User: The target is a DUF3224 domain-containing protein from Pseudomonadota.

Target sequence: MRMSCASYFLLAALSLPATALAGEQVLEFKLVTKPIDVKVTEVANVEGQTVMSGKMFGVAFFKDGRVAVKDFVNSSDLLKGSGPMFGYSTYTFEDGSSITARYTGAVKDGKAKGEYTILSGTGTYANATGTGGFESVQSGFKGAGLYDGRFIVKTP

Starting minibinder: MDFDYDLEDPEEREKYKEAFKEYLKKELNLSEEKIKLVIRAFEALFKNTPPSPEDISEVAIAMAYYLK

The predicted pose of the binder on its target:
């Protein structure tokens, strides 16, 4: 007995997304970044150790269809390309609303992963708090970083 | 694709956008919906953080691959 693809497809399409608590939103996005002005300093007496800090920019494509520009500063402390990092990011949406978050994380073998703490927001995100995270995606583009990211945003 | 445009000039910027749309469609086979999304990103970048034309183009191409 063959079941029609239409019948099976309708049953599968009833799954619902996870819902946030009241006043809470889950924002998922794809992010591309590039450096603007960074300085990498080698540590003279520790082979392979570098300290980096600087300004970077990016664009985020949110799952809800919105676009945001990311402006951020990053610092990292890498031994042979691995180690801790932190920074501050502001995501500004096309309507001018913004989310500002601090992140902490690490790089290991060219892969970055981190966590956001939302510090503030403007417009739609006025007085926002919350958390988030990001994880690098492998790419072939030199000087460009690709990431999957999310925020769990609480607005009053 | 050749990105030798003066993006500070509004007329040149529009020419770049049209050329880039054709590149995204023909070379990367990106859907019209995703092309519009990449162009919105280009506009947002230029309004907030005007990086070099090379940086904008490289980010836009990376976005196109990531959005496929």
């Amino acid at each position: 007995m063959r079941m029609s693809c239409a019948s099976y497809f309708l049953l599968a399409a009833l799954s619902l997304p996870a819902t946030a608590l009241a006043g809470e939103q889950v924002l998922e996005f794809k992010l591309v970044t590039k450096p603007i002005d960074v300085k990498v300093t080698e540590v003279a007496n520790v082979e392979g150790q570098t300290v980096m800090s600087g300004k970077m920019f990016g664009v985020a494509f949110f799952k809800d269809g919105r676009v945001a520009v990311k402006d951020f500063v990053n610092s990292s402390d890498l031994l042979k390309g691995s180690g801790p990092m932190f920074g501050y990011s502001t995501y500004t949406f096309e309507d001018g609303s913004s989310i500002t978050a601090r992140y902490t994380g690490a790089v290991k073998d060219g892969k970055a992963k981190g966590e956001y703490t939302i510090l503030s927001g403007t417009g739609t995100y006025a007085n926002a708090t919350g958390t988030g995270g990001f994880e690098s995606v492998q790419s072939g583009f030199k000087g460009a970083g690709l990431y999957d990211g999310r925020f769990i945003v609480k607005t009053p | 694709m050749d990105f030798d445009y003066d993006l500070e000039d509004p007329e040149e910027r529009e020419k770049y956008k049209e050329a880039f749309k054709e590149y995204l469609k023909k070379e990367l086979n990106l859907s019209e919906e995703k092309i519009k999304l990449v162009i919105r990103a280009f506009e947002a970048l230029f309004k907030n953080t005007p990086p070099s034309p090379e940086d904008i183009s490289e980010v836009a191409i990376a976005m196109a691959y990531y959005l496929k």

All structures and outcomes here are computed predictions, with no experimental confirmation.

How would A41F, D55Q and Y65I change the binder's engagement with the target?

Expert: They greatly weaken predicted engagement, so the starting design remains the current lead. In it, binder Ala41 rests against target Val59 and Phe61, binder Asp55 forms a salt bridge with target Lys34, and binder Tyr65 touches target Phe141. The candidate cannot be placed reliably. Crowding at position 41 or loss of the charge pair could be responsible.

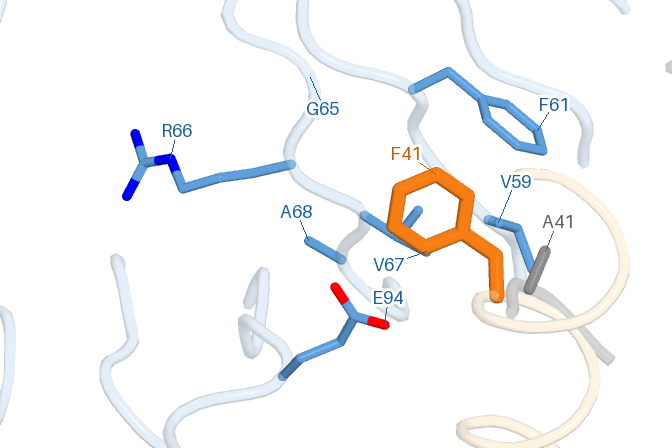
A41F is overlaid on the earlier pose near target Val59, Phe61 and Val67, with the old side chain gray, the new one orange and target residues blue. Only one of the repeated predictions is pictured each time, with dashes for its possible hydrogen bonds; the description keeps to bonds found in a majority of the models.

User: My colleague thinks a candidate with A41L, L45A, E58T and Y66K binds more poorly than the current lead. Is that true?

Expert: Yes, predicted binding is far poorer, with no dependable pose. In the current lead, binder Tyr66 lies against target Lys30, Val32, Val137 and Leu146 and hydrogen-bonds to Asp148 and the Tyr147 backbone. Lysine probably cannot replace that ring, though the other substitutions also alter hydrophobic contacts and remove a salt bridge to target Lys34.

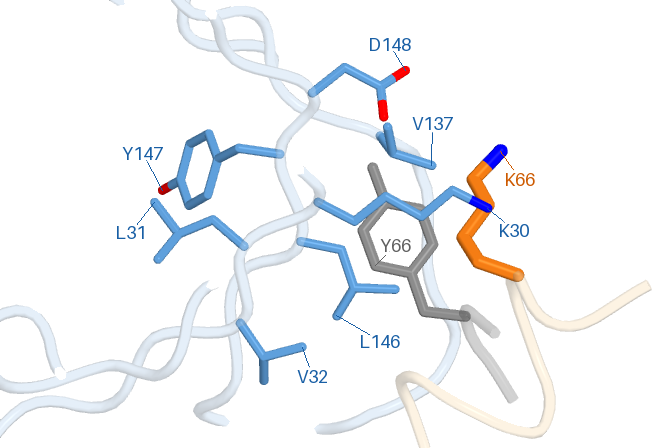
Y66K is overlaid on the earlier pose near target Lys30, Leu146, Tyr147 and Asp148.

User: What's the effect of A41I and P51V on binding?

Expert: Positive, as predicted, and this candidate becomes the current lead. Binder Ile41 keeps the contact with target Val59 and trades Phe61 for Val67. In the binder's loop, Val51 holds target Phe57 as proline does and also reaches Ile36. Branched hydrophobic side chains seem to suit these strands, although neither substitution is tested alone.

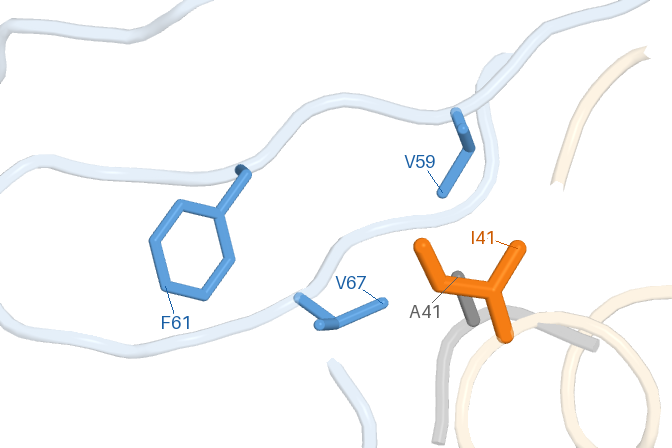
A41I is shown with target Val59, Phe61 and Val67.

User: Are N48V and Y66K bad news for binding?

Expert: Yes, very bad news in the prediction, and both are dropped. Binder Asn48 only grazes target Val69 and Asp71, whereas binder Tyr66 supplies packing and hydrogen bonds around target Tyr147. Losing the tyrosine is the likelier cause, but the candidate has no trustworthy pose to check.

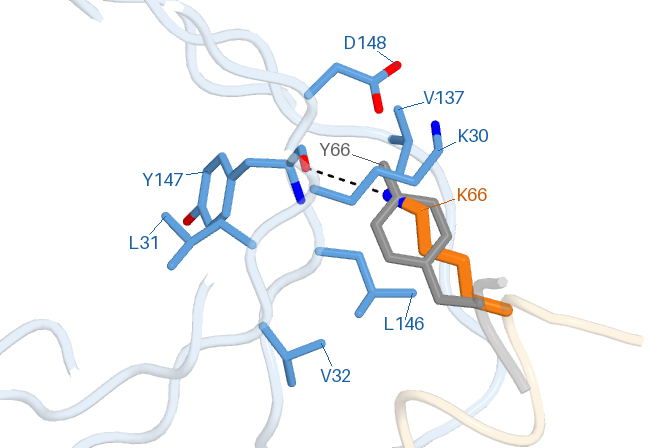
Y66K is shown with target Lys30, Val137, Tyr147 and Asp148.

User: Give me a call on I41L, E58T and Y66R: keep, cut or indifferent?

Expert: Cut; predicted binding worsens. Binder Leu41 loses target Val59, and binder Thr58 touches target Lys34 without the former salt bridge. Binder Arg66 retains much of the tyrosine's packing, pairs with target Asp148 and hydrogen-bonds to the backbones of Leu31 and Tyr147. Those polar contacts apparently do not make up for what the candidate gives away.

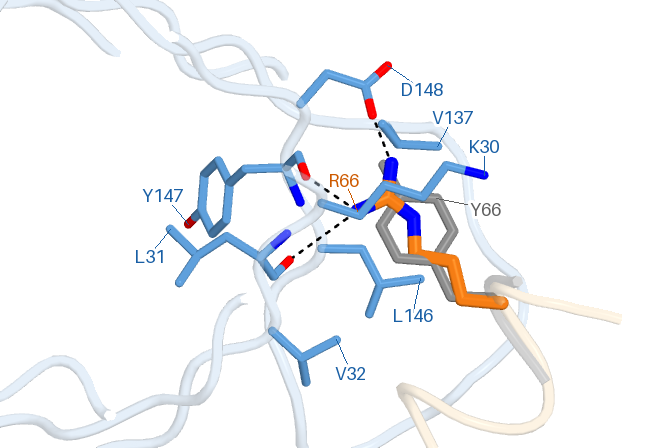
Y66R is shown with target Leu31, Tyr147 and Asp148.

User: State whether L45I with E58I is favourable or unfavourable for binding.

Expert: Unfavourable, as modelled, so the current lead stands. Binder Ile45 keeps target Phe57 but loses Val69, and binder Ile58 replaces the salt bridge to target Lys34 with nonpolar contact. These changes may outweigh the gains elsewhere, which include a hydrogen bond from binder Thr49 to target Asp71.

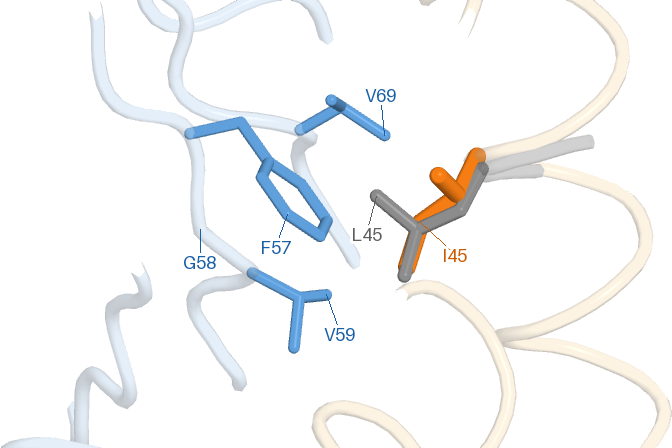
L45I is shown with target Phe57, Val59 and Val69.

User: How would R40K and M63Y change engagement with the target?

Expert: They sharply weaken predicted engagement and are discarded. In the current lead, binder Arg40 pairs with target Glu94 and hydrogen-bonds to the Gly65 backbone, while binder Met63 nestles among target Val32, Val59 and Phe61. No reliable pose emerges for the candidate. A rigid tyrosine may fit badly where methionine can bend, and lysine offers fewer hydrogen-bonding options than arginine.

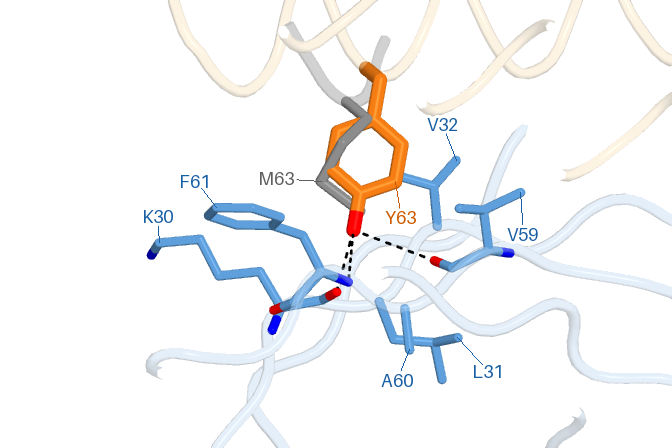
M63Y is shown with target Val32, Val59, Ala60 and Phe61.

User: Is it true, as my colleague suspects, that F3Y, M63F and Y65A make a poorer binder than the current lead?

Expert: Yes, far poorer by prediction, so none is kept. Binder position 3 makes no lasting target contact either way. Binder Phe63 meets the same target residues as methionine, and binder Ala65 picks up target Phe141. Elsewhere, binder Ala62 loses target Val32 and binder Tyr66 stops packing against target Tyr147. The new ring might displace helix 3, but the contacts do not explain so large a drop.

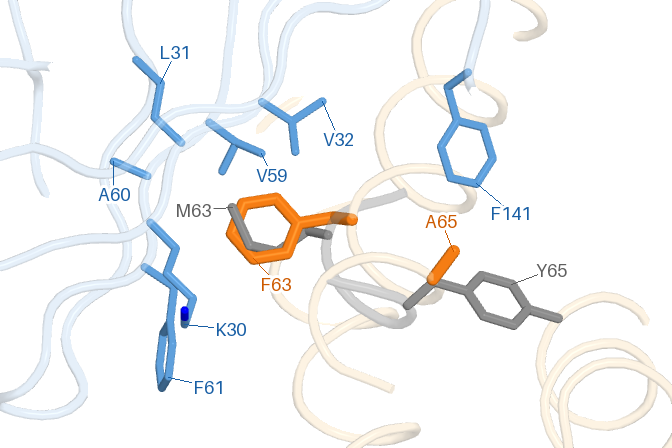
M63F and Y65A are shown with target Val32, Phe61 and Phe141.

User: What do R40D, E58K and A62G do to binding?

Expert: Negative, strongly so in the prediction, and the current lead stays. Binder Arg40 and Glu58 pair with target Glu94 and Lys34 respectively, so reversing both charges probably turns attraction into repulsion. Glycine also removes the methyl group that binder Ala62 sets against target Val32 and Phe141. The candidate's placement is too uncertain to show new contacts.

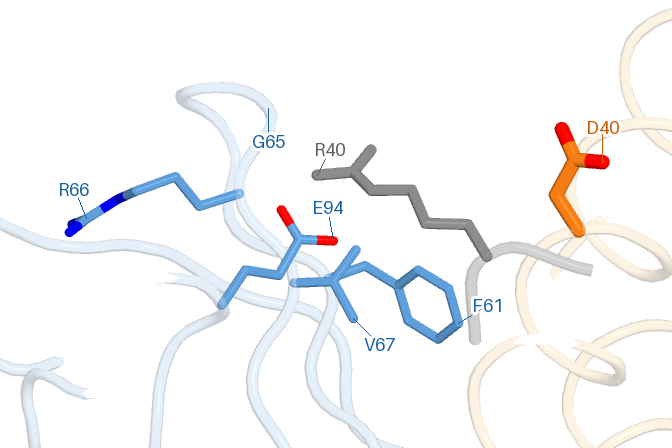
R40D is shown with target Gly65, Val67 and Glu94.

User: Would A44L, L45A and N48V be bad news for the binder?

Expert: No, they are good news for predicted binding, and this becomes the current lead. Where binder Ala44 only brushes target Val69, Leu44 spreads over target Val67, Ala68, Val69, Phe93 and Glu94. Binder Val48 meets target Val69 and Thr92, while the smaller binder Ala45 gives up Val69 but keeps Phe57. The gain plausibly comes from helix 2 covering more of the sheet, with the substitutions acting together.

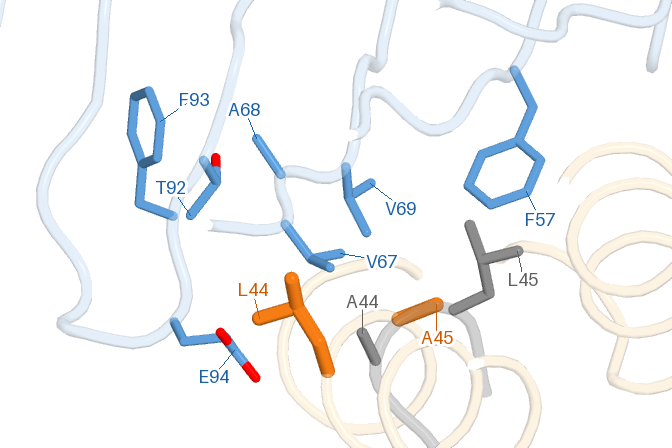
A44L and L45A are shown with target Phe57, Val67, Val69 and Phe93.

User: Keep, cut or indifferent on A62G with Y66K?

Expert: Cut; computed binding declines. Binder position 62 makes only marginal contact with either residue. Binder Lys66 lies against target Phe141 and Leu146, abandoning the tyrosine's hydrogen bonds to target Tyr147 and Asp148 and its packing around Lys30. That loss is the more plausible explanation.

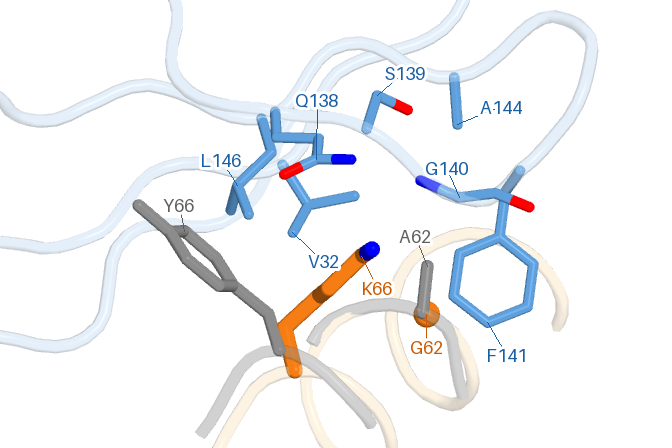
Y66K and A62G are shown with target Val32, Phe141 and Leu146.

User: State whether L37I, E58T, A60L and A62G together are favourable or unfavourable.

Expert: Favourable in the prediction, and all are carried into the current lead. Binder Thr58 gives up the salt bridge but sits against target Lys34, Phe141 and Gly143, and binder Ile61 now reaches Phe141 too. Binder Ile37 keeps target Phe61, Leu60 has no persistent target contact, and Gly62 only skims the surface. Helix 3 may settle better against the target's Phe141 loop. E58T and A62G also appear in losing candidates, so the credit belongs to the combination.

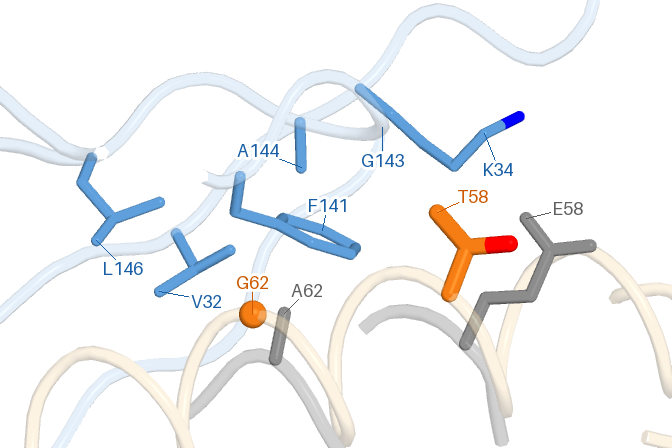
E58T and A62G are shown with target Lys34, Phe141 and Gly143.

User: How would T49S and Y65E change the binder's engagement?

Expert: They leave predicted engagement about the same and are not adopted. Binder Ser49 preserves the hydrogen bond to target Asp71 and the contact with Phe57, while binder Glu65 touches target Phe141 as tyrosine does. A hydroxyl seems sufficient at position 49, and position 65 appears not to need a ring.

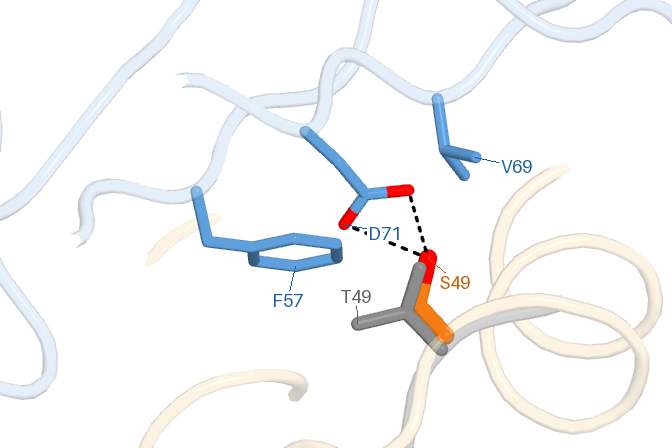
T49S is shown with target Phe57, Val69 and Asp71.

User: My colleague expects R40Y with T49K to bind more poorly than the current lead. Does it?

Expert: No, predicted binding is comparable, and the current lead is retained. Binder Tyr40 loses the salt bridge to target Glu94 but keeps the hydrogen bond to the Gly65 backbone and leans on Phe61. Binder Lys49 replaces a hydrogen bond to target Asp71 with a salt bridge. The gains and losses may roughly cancel.

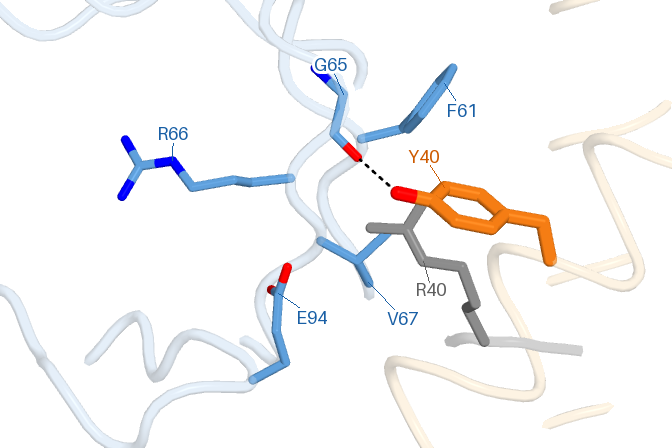
R40Y is shown with target Phe61, Gly65 and Glu94.

User: What's the effect of R40P, V51L and V59T?

Expert: Negative, by a large predicted margin, so they are set aside. Proline cannot reproduce binder Arg40's polar contacts and may distort helix 2. Threonine puts a hydroxyl where binder Val59 meets target Lys34, Phe57 and Val59, and leucine adds bulk where binder Val51 touches target Phe57. Without a credible pose, these possible causes cannot be separated.

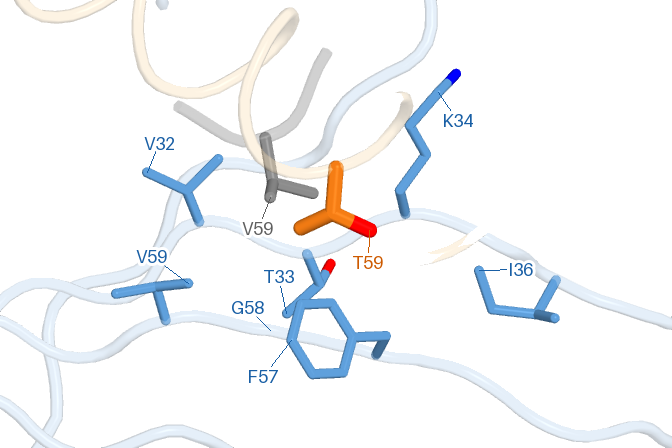
Binder V59T is shown with target Lys34, Phe57 and Val59.

User: Is V59I with G62I bad news for binding?

Expert: Yes, modelled binding is worse, and neither is kept. Binder Ile59 extends to target Val32 and Thr33, and binder Ile62 presses against target Val32, Phe141 and Leu146. However, binder Thr58 loses target Phe141 and Gly143, and binder Asp55 no longer packs against target Lys34. The added bulk may prop helix 3 away from its other partners.

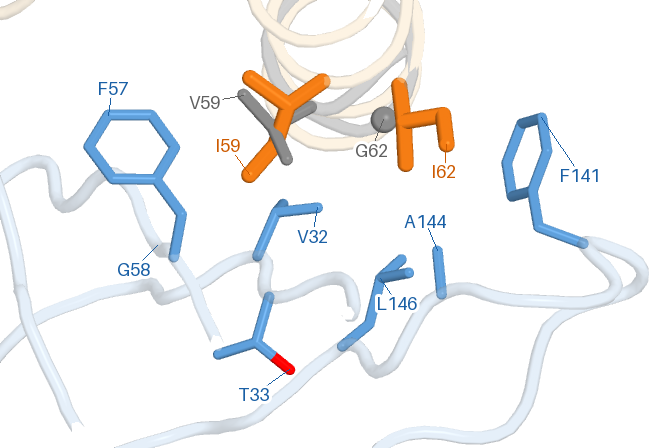
Binder V59I and G62I are shown with target Val32, Phe57, Phe141 and Leu146.

User: What's your call on I41L with T58I: keep, cut or indifferent?

Expert: Indifferent; predicted binding is essentially flat, so the current lead stays. Binder Leu41 still covers target Val59 and Val67, and binder Ile58 still meets target Lys34, Phe141 and Gly143. This suggests that threonine's branched shape matters more here than its hydroxyl.

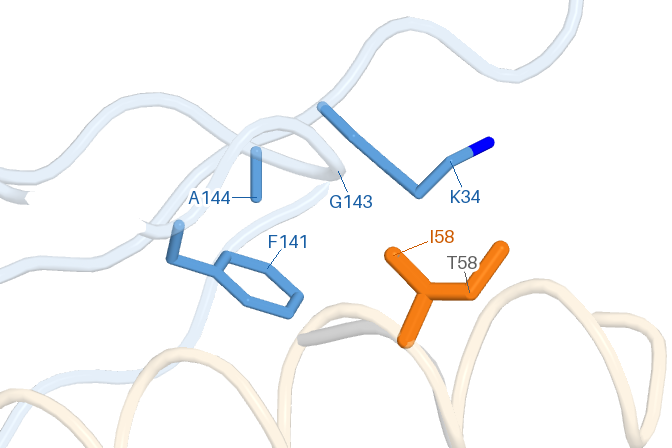
T58I is shown with target Lys34, Phe141 and Gly143.

User: State whether T58E, G62A, M63F and Y65A are favourable or unfavourable.

Expert: Unfavourable, as computed, and the candidate is dropped. Binder Glu58 regains the salt bridge to target Lys34 but loses Phe141 and Gly143, while binder Phe63 lacks methionine's contacts with target Lys30 and Ala60. Both new alanines touch target Phe141. The restored charge pair apparently cannot offset the lost packing.

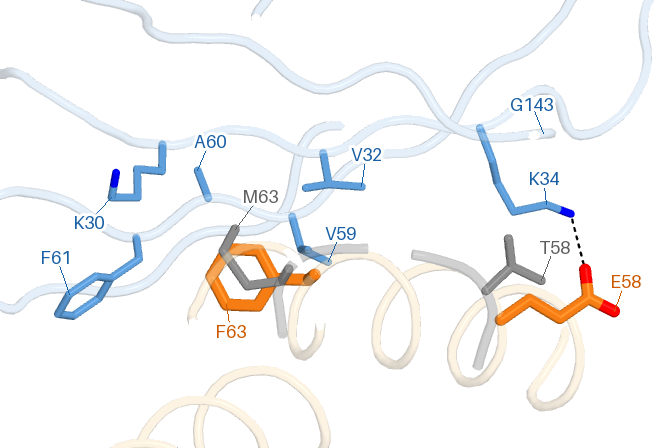
M63F and T58E are shown with target Val32, Lys34, Phe61 and Gly143.

User: How would T58W and Y66Q change engagement with the target?

Expert: They leave predicted engagement roughly unchanged and are not carried forward. Binder Trp58 keeps threonine's partners, target Lys34, Phe141 and Gly143. Binder Gln66 loses target Val137 and Asp148, yet lies along Lys30, Val32 and Leu146 and hydrogen-bonds to the Leu31 and Tyr147 backbones. A neutral amide may stand in for tyrosine, unless the tryptophan is masking a loss.

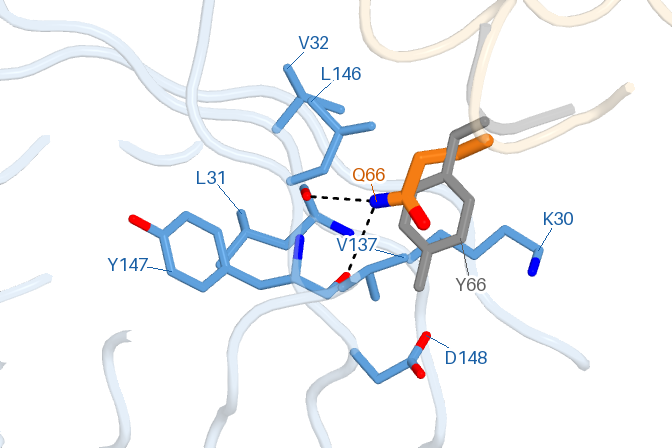
Y66Q is shown with target Lys30, Leu31, Leu146 and Tyr147.

User: Which design is best overall, and what does this target want from a binder?

Expert: The best carries L37I, A41I, A44L, L45A, N48V, P51V, E58T, A60L and A62G. It is predicted to bind far better than the start, with a confidently modelled interface.

Final sequence: MDFDYDLEDPEEREKYKEAFKEYLKKELNLSEEKIKIVIRIFELAFKVTPVSPEDISTVLIGMAYYLK

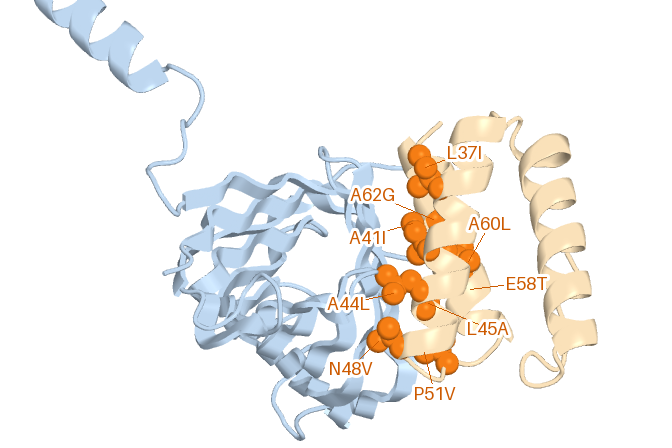
The whole final complex is shown with the target pale blue, the binder pale orange and the side chains that differ from the start as orange spheres.

The predictions favor broad aliphatic coverage of the target's strands, though every candidate combines substitutions, so preferences at single positions are inferences. On binder helix 2, that means Ile37, Ile41, Leu44 and Val48, beside a small Ala45, covering target Val59, Phe61, Val67 and Val69. Binder Val51 and Val59 cover target Phe57. On helix 3, the predictions favor flexible Met63, a small residue at 62, and an uncharged residue at 58 that reaches target Phe141 and Gly143.

Polar contacts surround this patch. Binder position 40 suits a side chain that hydrogen-bonds to the target's Gly65 backbone, position 49 a partner for target Asp71, and Asp55 pairs with target Lys34. Binder position 66 suits tyrosine, or possibly glutamine, packing against target Lys30 and Leu146 while bonding to the Tyr147 backbone.

The binder changes to avoid, seen only in candidates with poorer predicted binding, include aromatic rings at 41 or 63, lysine or arginine at 66, aspartate or proline at 40, and added bulk at 59 and 62 together.